Designing a Minibinder Against the Thioesterase YigI

The starting design is a helical minibinder of 73 residues that lies across several strands and neighbouring loops of YigI, a bacterial medium/long-chain acyl-CoA thioesterase. All structures and binding changes here come from a computer model's assessment of each variant's interface, and none is measured.

Target sequence: MTPRDLGAAREKLIALFNSAPIIQSFGMKLSYDEAGRALVRLPFNPNFDHAFHQIHGGVMATMLDTAGWFTAAPHFDNWIATVEFQTRLLEPVEKVDLVAAGRIVRLGKRIAVCEMEVRTAAEKLIALGAGTFTATSVPAKW

Starting design: SSSSSSSSFEEFMEDIAEDFKEFTPEEKRRNFGPSFLQYLRNYAKEEGGDNPELLEKFENLLDELEEIIKEEN

Predicted structure:
């Protein structure tokens, strides 16, 4: 098998990310670090607060899933699906920008397992996750 | 309706089996719960088409993987 051009795949995935309605609604931004981990940045938006004006836990869950999915996706020739992921909320937060990061724990032909975390812009750890992703039958666009 | 799909489904089965060989028992327990096995069963139902022999082989594989996952508590 010819080695995948991960750099090219990641460039296409950033474009795909920017086109997704949920990404546009949240205002999330995707980049990749030198290790190939997806970095998902979310600027503070008070519309994502719960009734007591802290950032809603579902926002962290969305960021965890997104970071894991985009970390795994470049490695597959087919679209991947999140089959399951866990979310552990460690700290309440308010009025702060957030960054999620993913990393591959195990990569197979069809299955990827990733670990994910959310930190504040000051790098305080506020959430953890682990996700299981599997390749589908749908060809990738990257 | 079945030949092409069955061939692709067989590759999926082989890839899943190969992937599972690379995980330690602890990794399997930690990262593959009942939801993952149910996902695979649903995938087989949708992608295996009308080939009952392949679906039975896949169900047997899933049963074997489920037993491996359960053995270590």
């Amino acid at each position: 098998m010819t080695p995948r051009d991960l750099g090219a795949a990641r460039e296409k995935l950033i474009a795909l990310f920017n086109s997704a309605p949920i990404i546009q609604s949240f205002g999330m931004k995707l980049s990749y670090d030198e290790a190939g981990r997806a970095l998902v940045r979310l600027p503070f938006n008070p519309n994502f607060d719960h009734a007591f004006h802290q950032i809603h836990g579902g926002v962290m869950a969305t960021m965890l899933d997104t970071a894991g999915w985009f970390t795994a996706a470049p490695h597959f020739d087919n679209w991947i699906a999140t089959v399951e992921f866990q979310t552990r909320l460690l700290e309440p937060v308010e009025k702060v920008d957030l960054v999620a990061a993913g990393r591959i724990v195990r990569l197979g032909k069809r299955i990827a397992v990733c670990e994910m975390e959310v930190r504040t812009a000051a790098e305080k750890l506020i959430a953890l996750g682990a996700g299981t992703f599997t390749a589908t039958s749908v060809p990738a666009k990257w | 309706s079945s030949s092409s799909s069955s061939s692709s489904f067989e590759e999926f089965m082989e890839d899943i089996a190969e992937d599972f060989k690379e995980f330690t028992p602890e990794e399997k327990r930690r990262n593959f719960g009942p939801s993952f096995l149910q996902y695979l069963r649903n995938y087989a139902k949708e992608e295996g088409g009308d080939n009952p022999e392949l679906l039975e082989k896949f169900e047997n594989l899933l049963d074997e993987l489920e037993e491996i996952i359960k053995e270590e508590n």

The binder's first helix runs along the target loop formed by Gly108, Lys109 and Arg110. Its Asp15 and Glu18 form salt bridges there, while its Asp19 hydrogen-bonds to the backbone of target residues 109 to 111. Binder Phe23 and Glu27 meet target Arg106, and binder Phe32, Phe36 and Tyr39 cover a strand surface that includes Val83, Ile111, Thr132 and Thr134. Each step mutates the incumbent, the best design so far, and is judged against it.

Problem 1. What happens with Ile16Met and Asp19Ala in the first helix, together with Phe36Leu in the third?

Solution. Predicted affinity decreases, and the starting design stays. The model cannot place this variant reliably, so its contacts are unknown. Ile16 and Phe36 both touch target Ile111 in the incumbent, and alanine cannot reproduce Asp19's hydrogen bonds to the target backbone. That loss is a plausible cause, though the mutations are not separated.

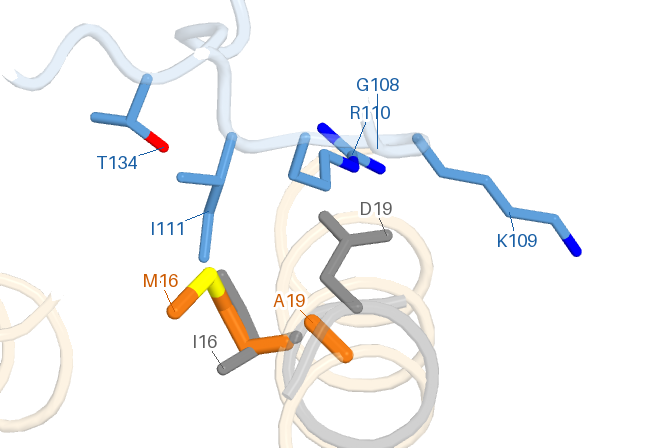
Asp19Ala and Ile16Met, overlaid on the earlier pose near target Gly108 to Ile111, with old side chains gray, new ones orange and target residues blue. Only one of the repeated predictions is pictured each time, with dashes for its possible hydrogen bonds; a bond that most other predictions lack is treated as absent in the text.

Problem 2. What does Ser35Ala do in the third helix?

Solution. It increases predicted affinity and is carried forward. Serine only grazes target Val83 and Glu84, whereas alanine rests against Glu84, and the backbone of binder Phe36 gains a hydrogen bond to that glutamate. Alanine's small size and preference for helices may help this segment settle.

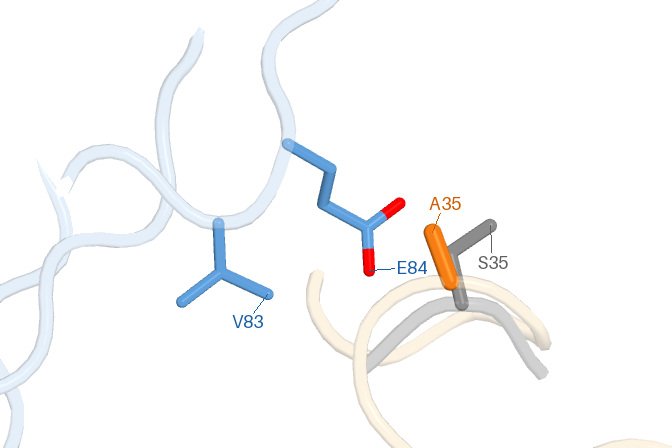
Ser35Ala beside target Val83 and Glu84.

Problem 3. How do Phe12Leu, Asn31Gly and Tyr39Phe, one in each of the first three helices, fare together?

Solution. Predicted affinity increases, and all three enter the incumbent. Leu12 keeps the contact with target Arg110. Phe39, lacking tyrosine's hydroxyl, stays on Val83 and Thr134 but leaves Ala81. Gly31 gives up the asparagine's contact with Val113 and its backbone hydrogen bond to Thr132, while binder Arg30 now reaches Val113 and Glu115. Removing a side chain may make room for its neighbour, but several contacts with target Ile111 are lost, and no single mutation can take the credit.

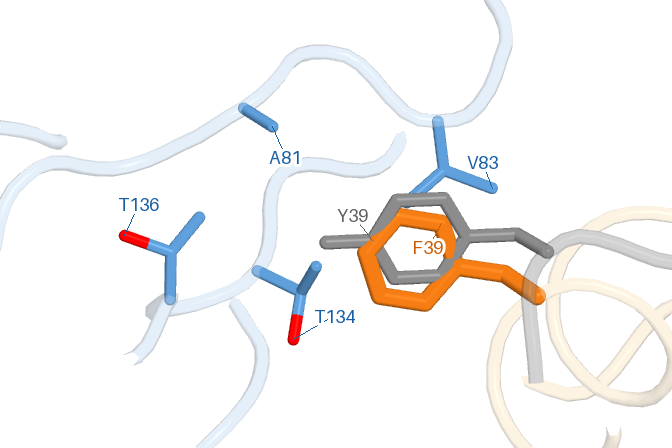
Tyr39Phe near target Ala81, Val83 and Thr134.

Problem 4. What follows from Phe36Val and Tyr43Glu, both in the third helix?

Solution. The pair increases predicted affinity and is kept. Val36 holds on to target Val83 and trades Ile111 and Thr134 for Thr132, so a large ring appears unnecessary here. Glu43, like the tyrosine, only brushes Ser137. Elsewhere, binder Ile16 regains Ile111, and Asp19 recovers its hydrogen bond to that residue's backbone while losing other contact with it. The smaller side chains may let the first helix reseat.

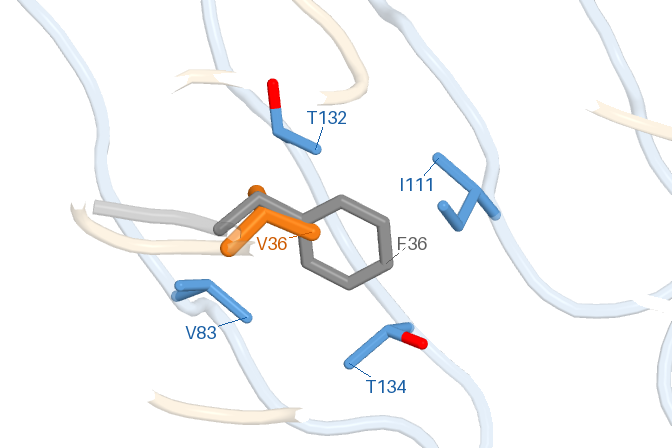
Phe36Val among target Val83, Ile111, Thr132 and Thr134.

Problem 5. What about Glu22Gln and Phe23Ile, where the first helix gives way to a loop?

Solution. Predicted affinity decreases sharply, with no trustworthy placement, and the incumbent stands. There, Glu22 has a salt bridge and a backbone hydrogen bond to target Arg106, while Phe23 spans Arg106, Gly108 and Ile111. Glutamine removes the charge and isoleucine lacks the broad, flat ring, so either could contribute.

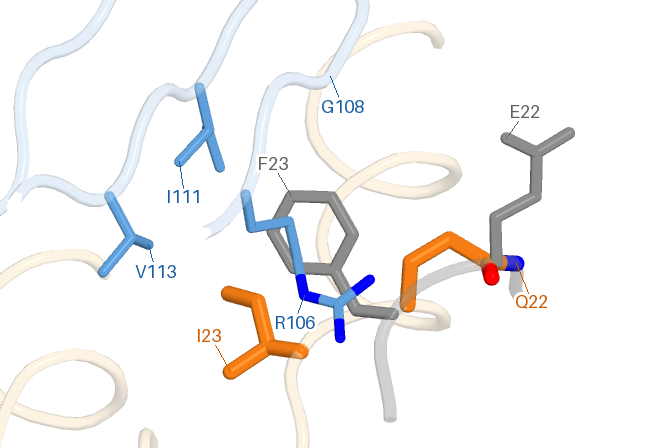
Phe23Ile and Glu22Gln near target Arg106, Gly108 and Ile111.

Problem 6. How does the design respond to Gly31Arg in the second helix and Ala35Pro in the third?

Solution. A large decrease in predicted affinity rules out this pair. Arg31 contacts target Val113, which glycine scarcely reaches, and Pro35 still meets Glu84, but the binder adopts a different pose. Arginine's bulk or proline's constrained backbone may be incompatible with the earlier fit.

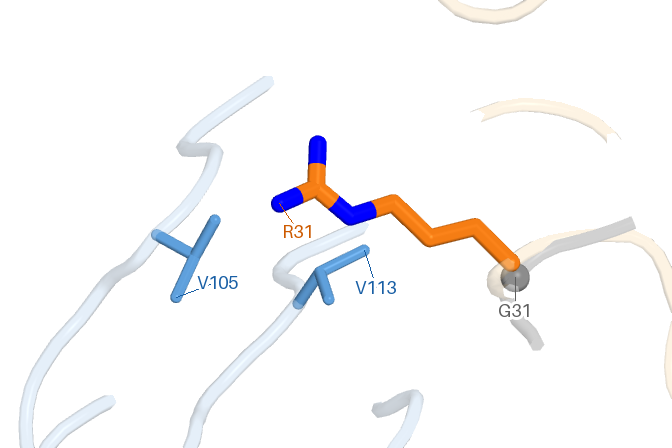
Gly31Arg near target Val105 and Val113, with the old binder overlaid on the new pose.

Problem 7. What is the effect of Leu12Met in the first helix with Glu27Arg in the second?

Solution. Predicted affinity decreases steeply, and neither is kept. Met12 touches target Arg110 just as leucine does. Arg27 lies against Val105 and Arg106, but replaces a salt bridge with two neighbouring positive charges, the likelier source of trouble. Binder Arg30 also switches its salt bridge from target Glu115 to Glu84.

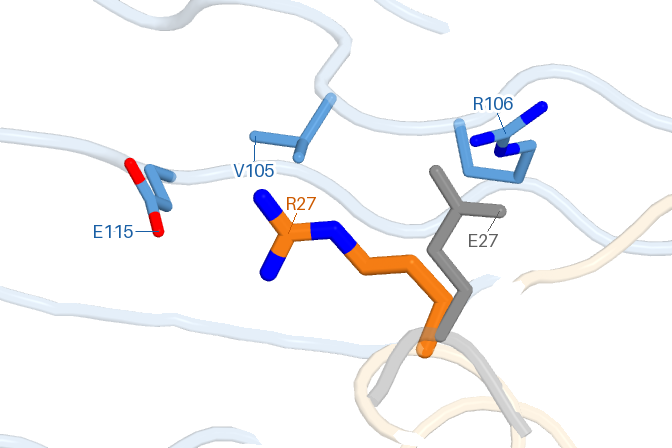
Glu27Arg near target Val105, Arg106 and Glu115.

Problem 8. What comes of Ser7Arg in the N-terminal tail and Arg29Lys in the second helix?

Solution. Predicted affinity increases, giving a new incumbent. Position 29 has no lasting target contact with either side chain. Arg7, unlike the serine, engages target Asn78, through a hydrogen bond from its own backbone. Binder Ser6 now meets Pro139, Leu12 reaches Ser137, and Glu43 forms a salt bridge with Arg110. The gain probably reflects this wider interface, although the contacts do not show why an arginine side chain would promote it.

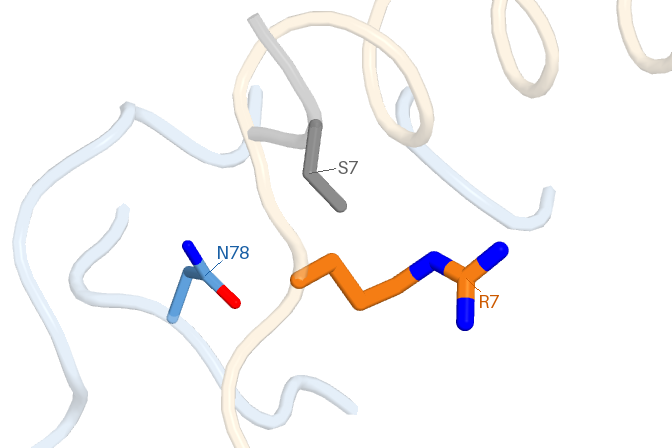
Ser7Arg beside target Asn78, with the old binder overlaid on the new pose.

Problem 9. Where do Phe23Ile in the loop, Glu27Asp in the second helix and Glu43Asp in the third lead?

Solution. They lead to a large decrease in predicted affinity and are discarded. Ile23 only skims target Arg106 and leaves Gly108 and Ile111. Asp27 preserves the salt bridge to Arg106, but the shorter Asp43 loses the one to Arg110. The pose shifts and the tail lets go. Phe23Ile also appears in step 5, which strengthens the suspicion that the ring matters.

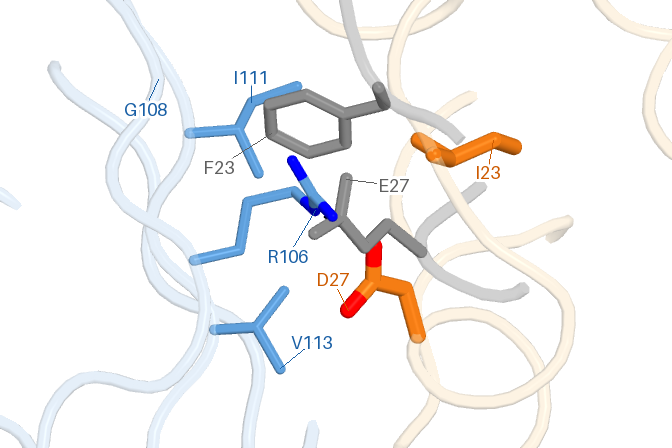
Phe23Ile and Glu27Asp near target Arg106, Gly108 and Ile111.

Problem 10. What do Ser8Met in the tail and Glu27Gln in the second helix bring?

Solution. Predicted affinity decreases, leaving the incumbent in place. Neither residue at position 8 engages the target consistently. Gln27 still meets target Arg106, but with a neutral hydrogen bond in place of the salt bridge. Binder Asp15 gains a salt bridge to Arg110, while the contacts with Asn78 and Pro139 disappear, along with Leu12's to Ser137. Both the missing charge and the released tail may cost something.

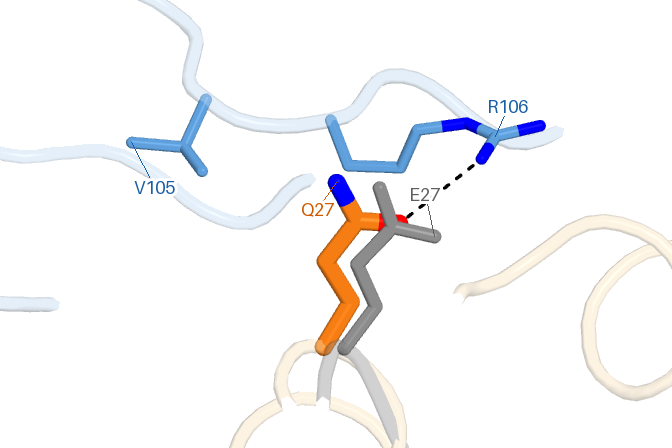
Glu27Gln beside target Val105 and Arg106.

Problem 11. How does Phe23Glu in the loop fare alongside Glu47Asn in the third helix?

Solution. Predicted affinity decreases greatly, and the variant, whose position the model cannot settle, is dropped. Glutamate might seem a natural partner for target Arg106, but Phe23 also covers Gly108 and the nonpolar Ile111, where a charge probably fits poorly. Shortening Glu47 may also sacrifice its hydrogen bond to target Ser137.

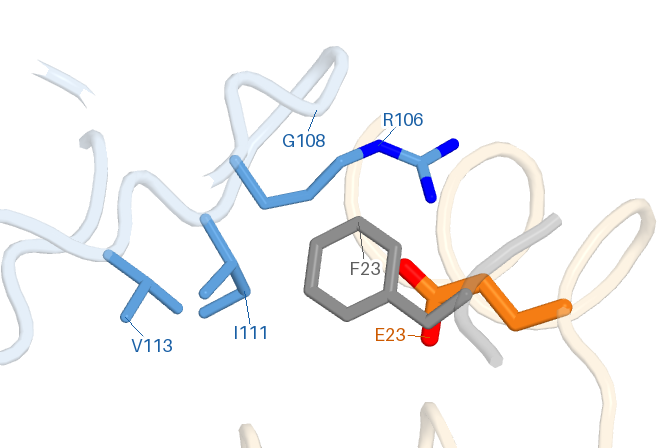
Phe23Glu, overlaid on the earlier pose near target Arg106, Gly108 and Ile111.

Problem 12. What results from Glu18Asp in the first helix and Gly33Ser in the loop before the third?

Solution. Predicted affinity is essentially unchanged, so the incumbent remains. Asp18 keeps the salt bridge to target Lys109, whose flexible side chain can presumably accommodate either acid. Ser33 adds a hydrogen bond to Glu84 where glycine has no stable contact, and binder Arg30 loses some contact with Glu115.

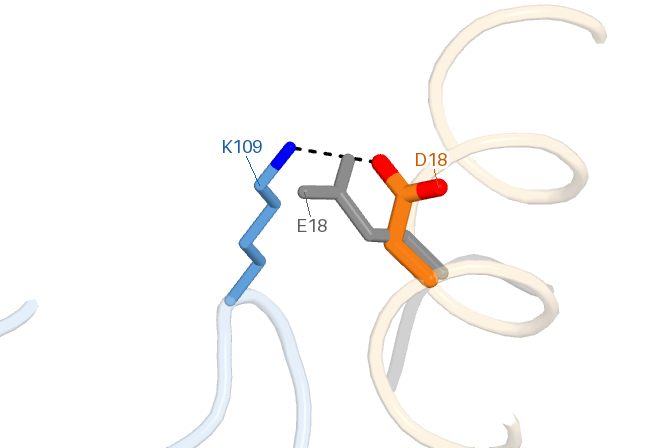
Glu18Asp beside target Lys109.

Problem 13. What does Gly33Ser do alone?

Solution. Predicted affinity again holds level, and the mutation is not adopted. The hydrogen bond to target Glu84 reappears, but may merely replace bonds to water. This also suggests that Glu18Asp is roughly neutral in step 12.

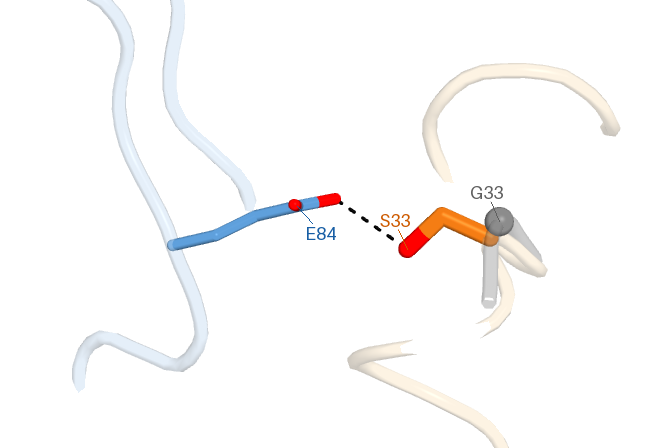
Gly33Ser beside target Glu84.

Problem 14. What about Asn60Asp in the fourth helix?

Solution. It makes no appreciable difference to predicted affinity and is not retained. Neither side chain has a sustained contact with the target, so the added charge presumably has little to act on.

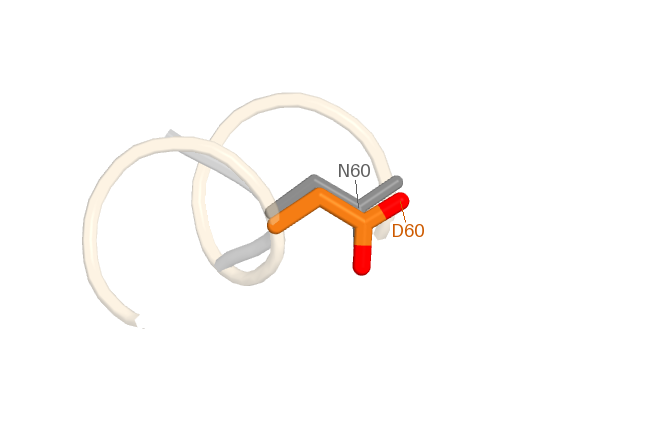
Asn60Asp, with no target residue close enough to draw.

Problem 15. What happens when Arg30Phe in the second helix joins Glu47Asn in the third?

Solution. Predicted affinity decreases, and both are set aside. Phe30 keeps the contact with target Val113 and the backbone hydrogen bond to Thr132, and adds Ala130. It cannot supply arginine's salt bridge to Glu115 or its hydrogen bond to the Cys114 backbone. Asn47 loses the hydrogen bond to Ser137, and the tail detaches. The new nonpolar contact apparently fails to repay these losses.

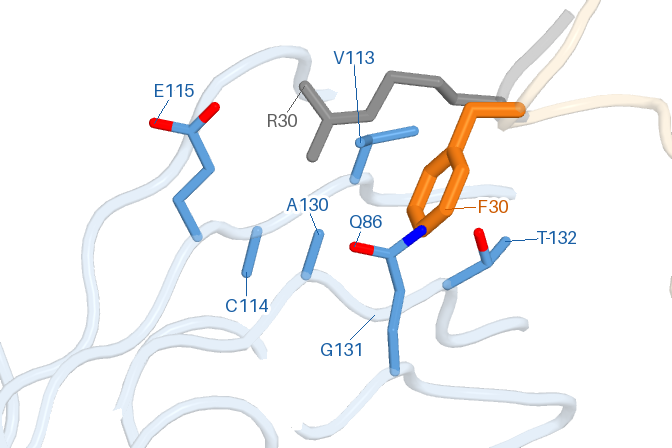
Arg30Phe among target Val113, Cys114, Glu115, Ala130 and Thr132.

Problem 16. How does Ser6Arg in the tail combine with Glu27Gln?

Solution. The result is a decrease in predicted affinity, so the incumbent holds. Arg6 loses serine's contact with target Pro139, and binder Arg7 releases Asn78. Gln27 again exchanges the Arg106 salt bridge for a hydrogen bond. As in step 10, the effects of charge and tail cannot be disentangled.

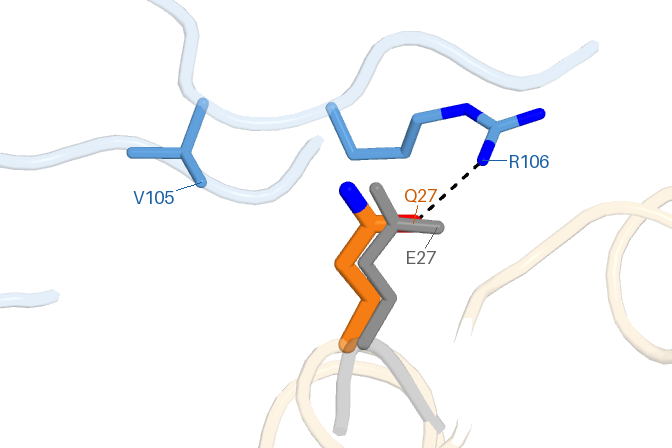
Glu27Gln near target Val105 and Arg106.

Problem 17. What follows from Arg7Leu in the tail and Phe23Ala in the loop?

Solution. Predicted affinity decreases by a wide margin, and neither mutation is retained. Leu7 leaves target Asn78 for Arg110. Ala23 abandons Gly108 and Ile111 and hardly reaches Arg106, while binder Arg30 loses its hydrogen bond to Cys114. Isoleucine, glutamate and alanine at position 23 all accompany large decreases, which points to the ring, although each comes with other mutations.

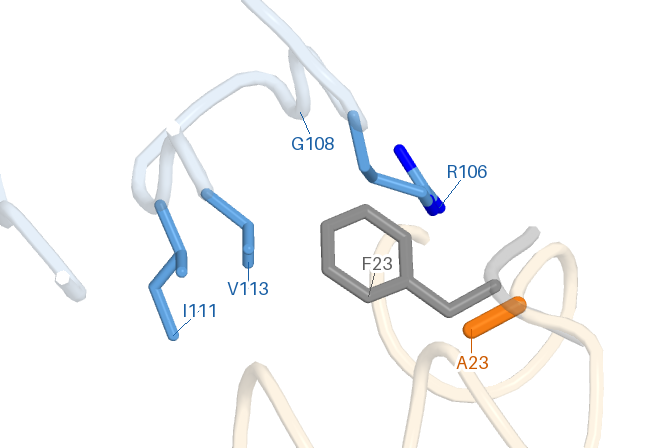
Phe23Ala near target Arg106, Gly108 and Ile111.

Problem 18. What do Glu18Arg, Glu27Thr and Glu43Leu, spread over the first three helices, do together?

Solution. They decrease predicted affinity and are not carried forward. The respective salt bridges to target Lys109, Arg106 and Arg110 all vanish. Arg18 makes little contact with the like-charged lysine, Thr27 still touches Arg106, and Leu43 only brushes Ala135 to Ser137. The tail also lets go. Binder Arg30 gains a salt bridge to Glu84, but this apparently cannot offset removing acids from a basic surface.

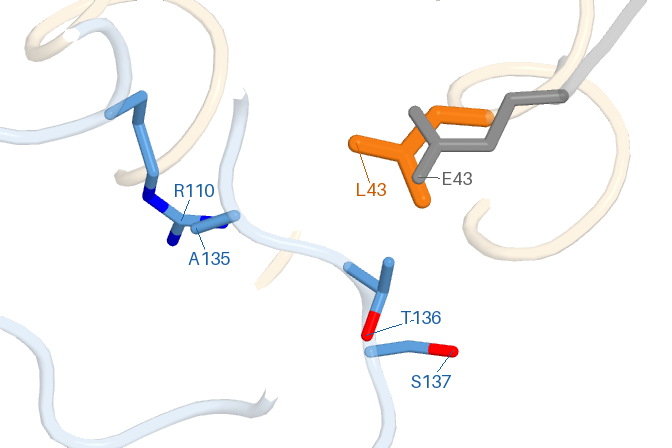
Glu43Leu near target Arg110, Ala135, Thr136 and Ser137.

The best design overall is the incumbent from step 8, carrying Ser7Arg, Phe12Leu, Arg29Lys, Asn31Gly, Ser35Ala, Phe36Val, Tyr39Phe and Tyr43Glu. Its predicted affinity is far above that of the start, and its interface is modelled with confidence.

Final design: SSSSSSRSFEELMEDIAEDFKEFTPEEKKRGFGPAVLQFLRNEAKEEGGDNPELLEKFENLLDELEEIIKEEN

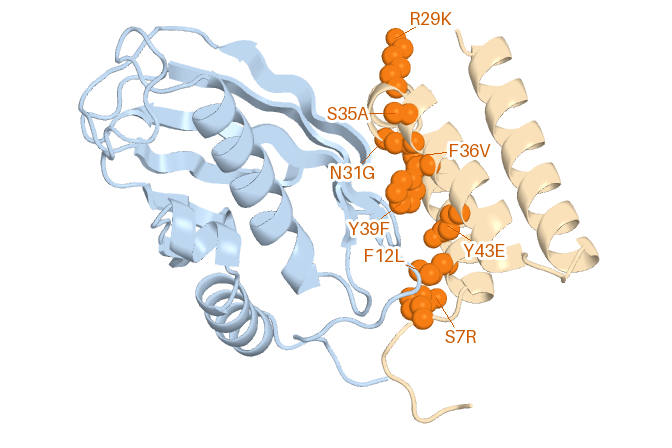
The final complex, with the target pale blue, the binder pale orange and side chains that differ from the start as orange spheres.

The predictions favor a binder that meets the target's basic residues with acids: Glu27 for Arg106, glutamate or aspartate at position 18 for Lys109, and the full reach of Glu43 for Arg110. They favor Asp19 against the backbone of target residues 109 to 111, the Phe23 ring across Arg106, Gly108 and Ile111, and Arg30 opposite Glu115. Over the strands they prefer compact Gly31, Ala35 and Val36, with Phe39 on target Val83 and Thr134. At the edge, they favor a tail that reaches Asn78 and Pro139, with binder Glu47 bonding to Ser137.

They disfavor variants that replace Phe23, remove or reverse the paired charges, or combine arginine at position 31 with proline at 35, and they give no reward for serine at 33 or aspartate at 60. Since most mutations are tested in groups, the preferences for individual residues remain largely inferences.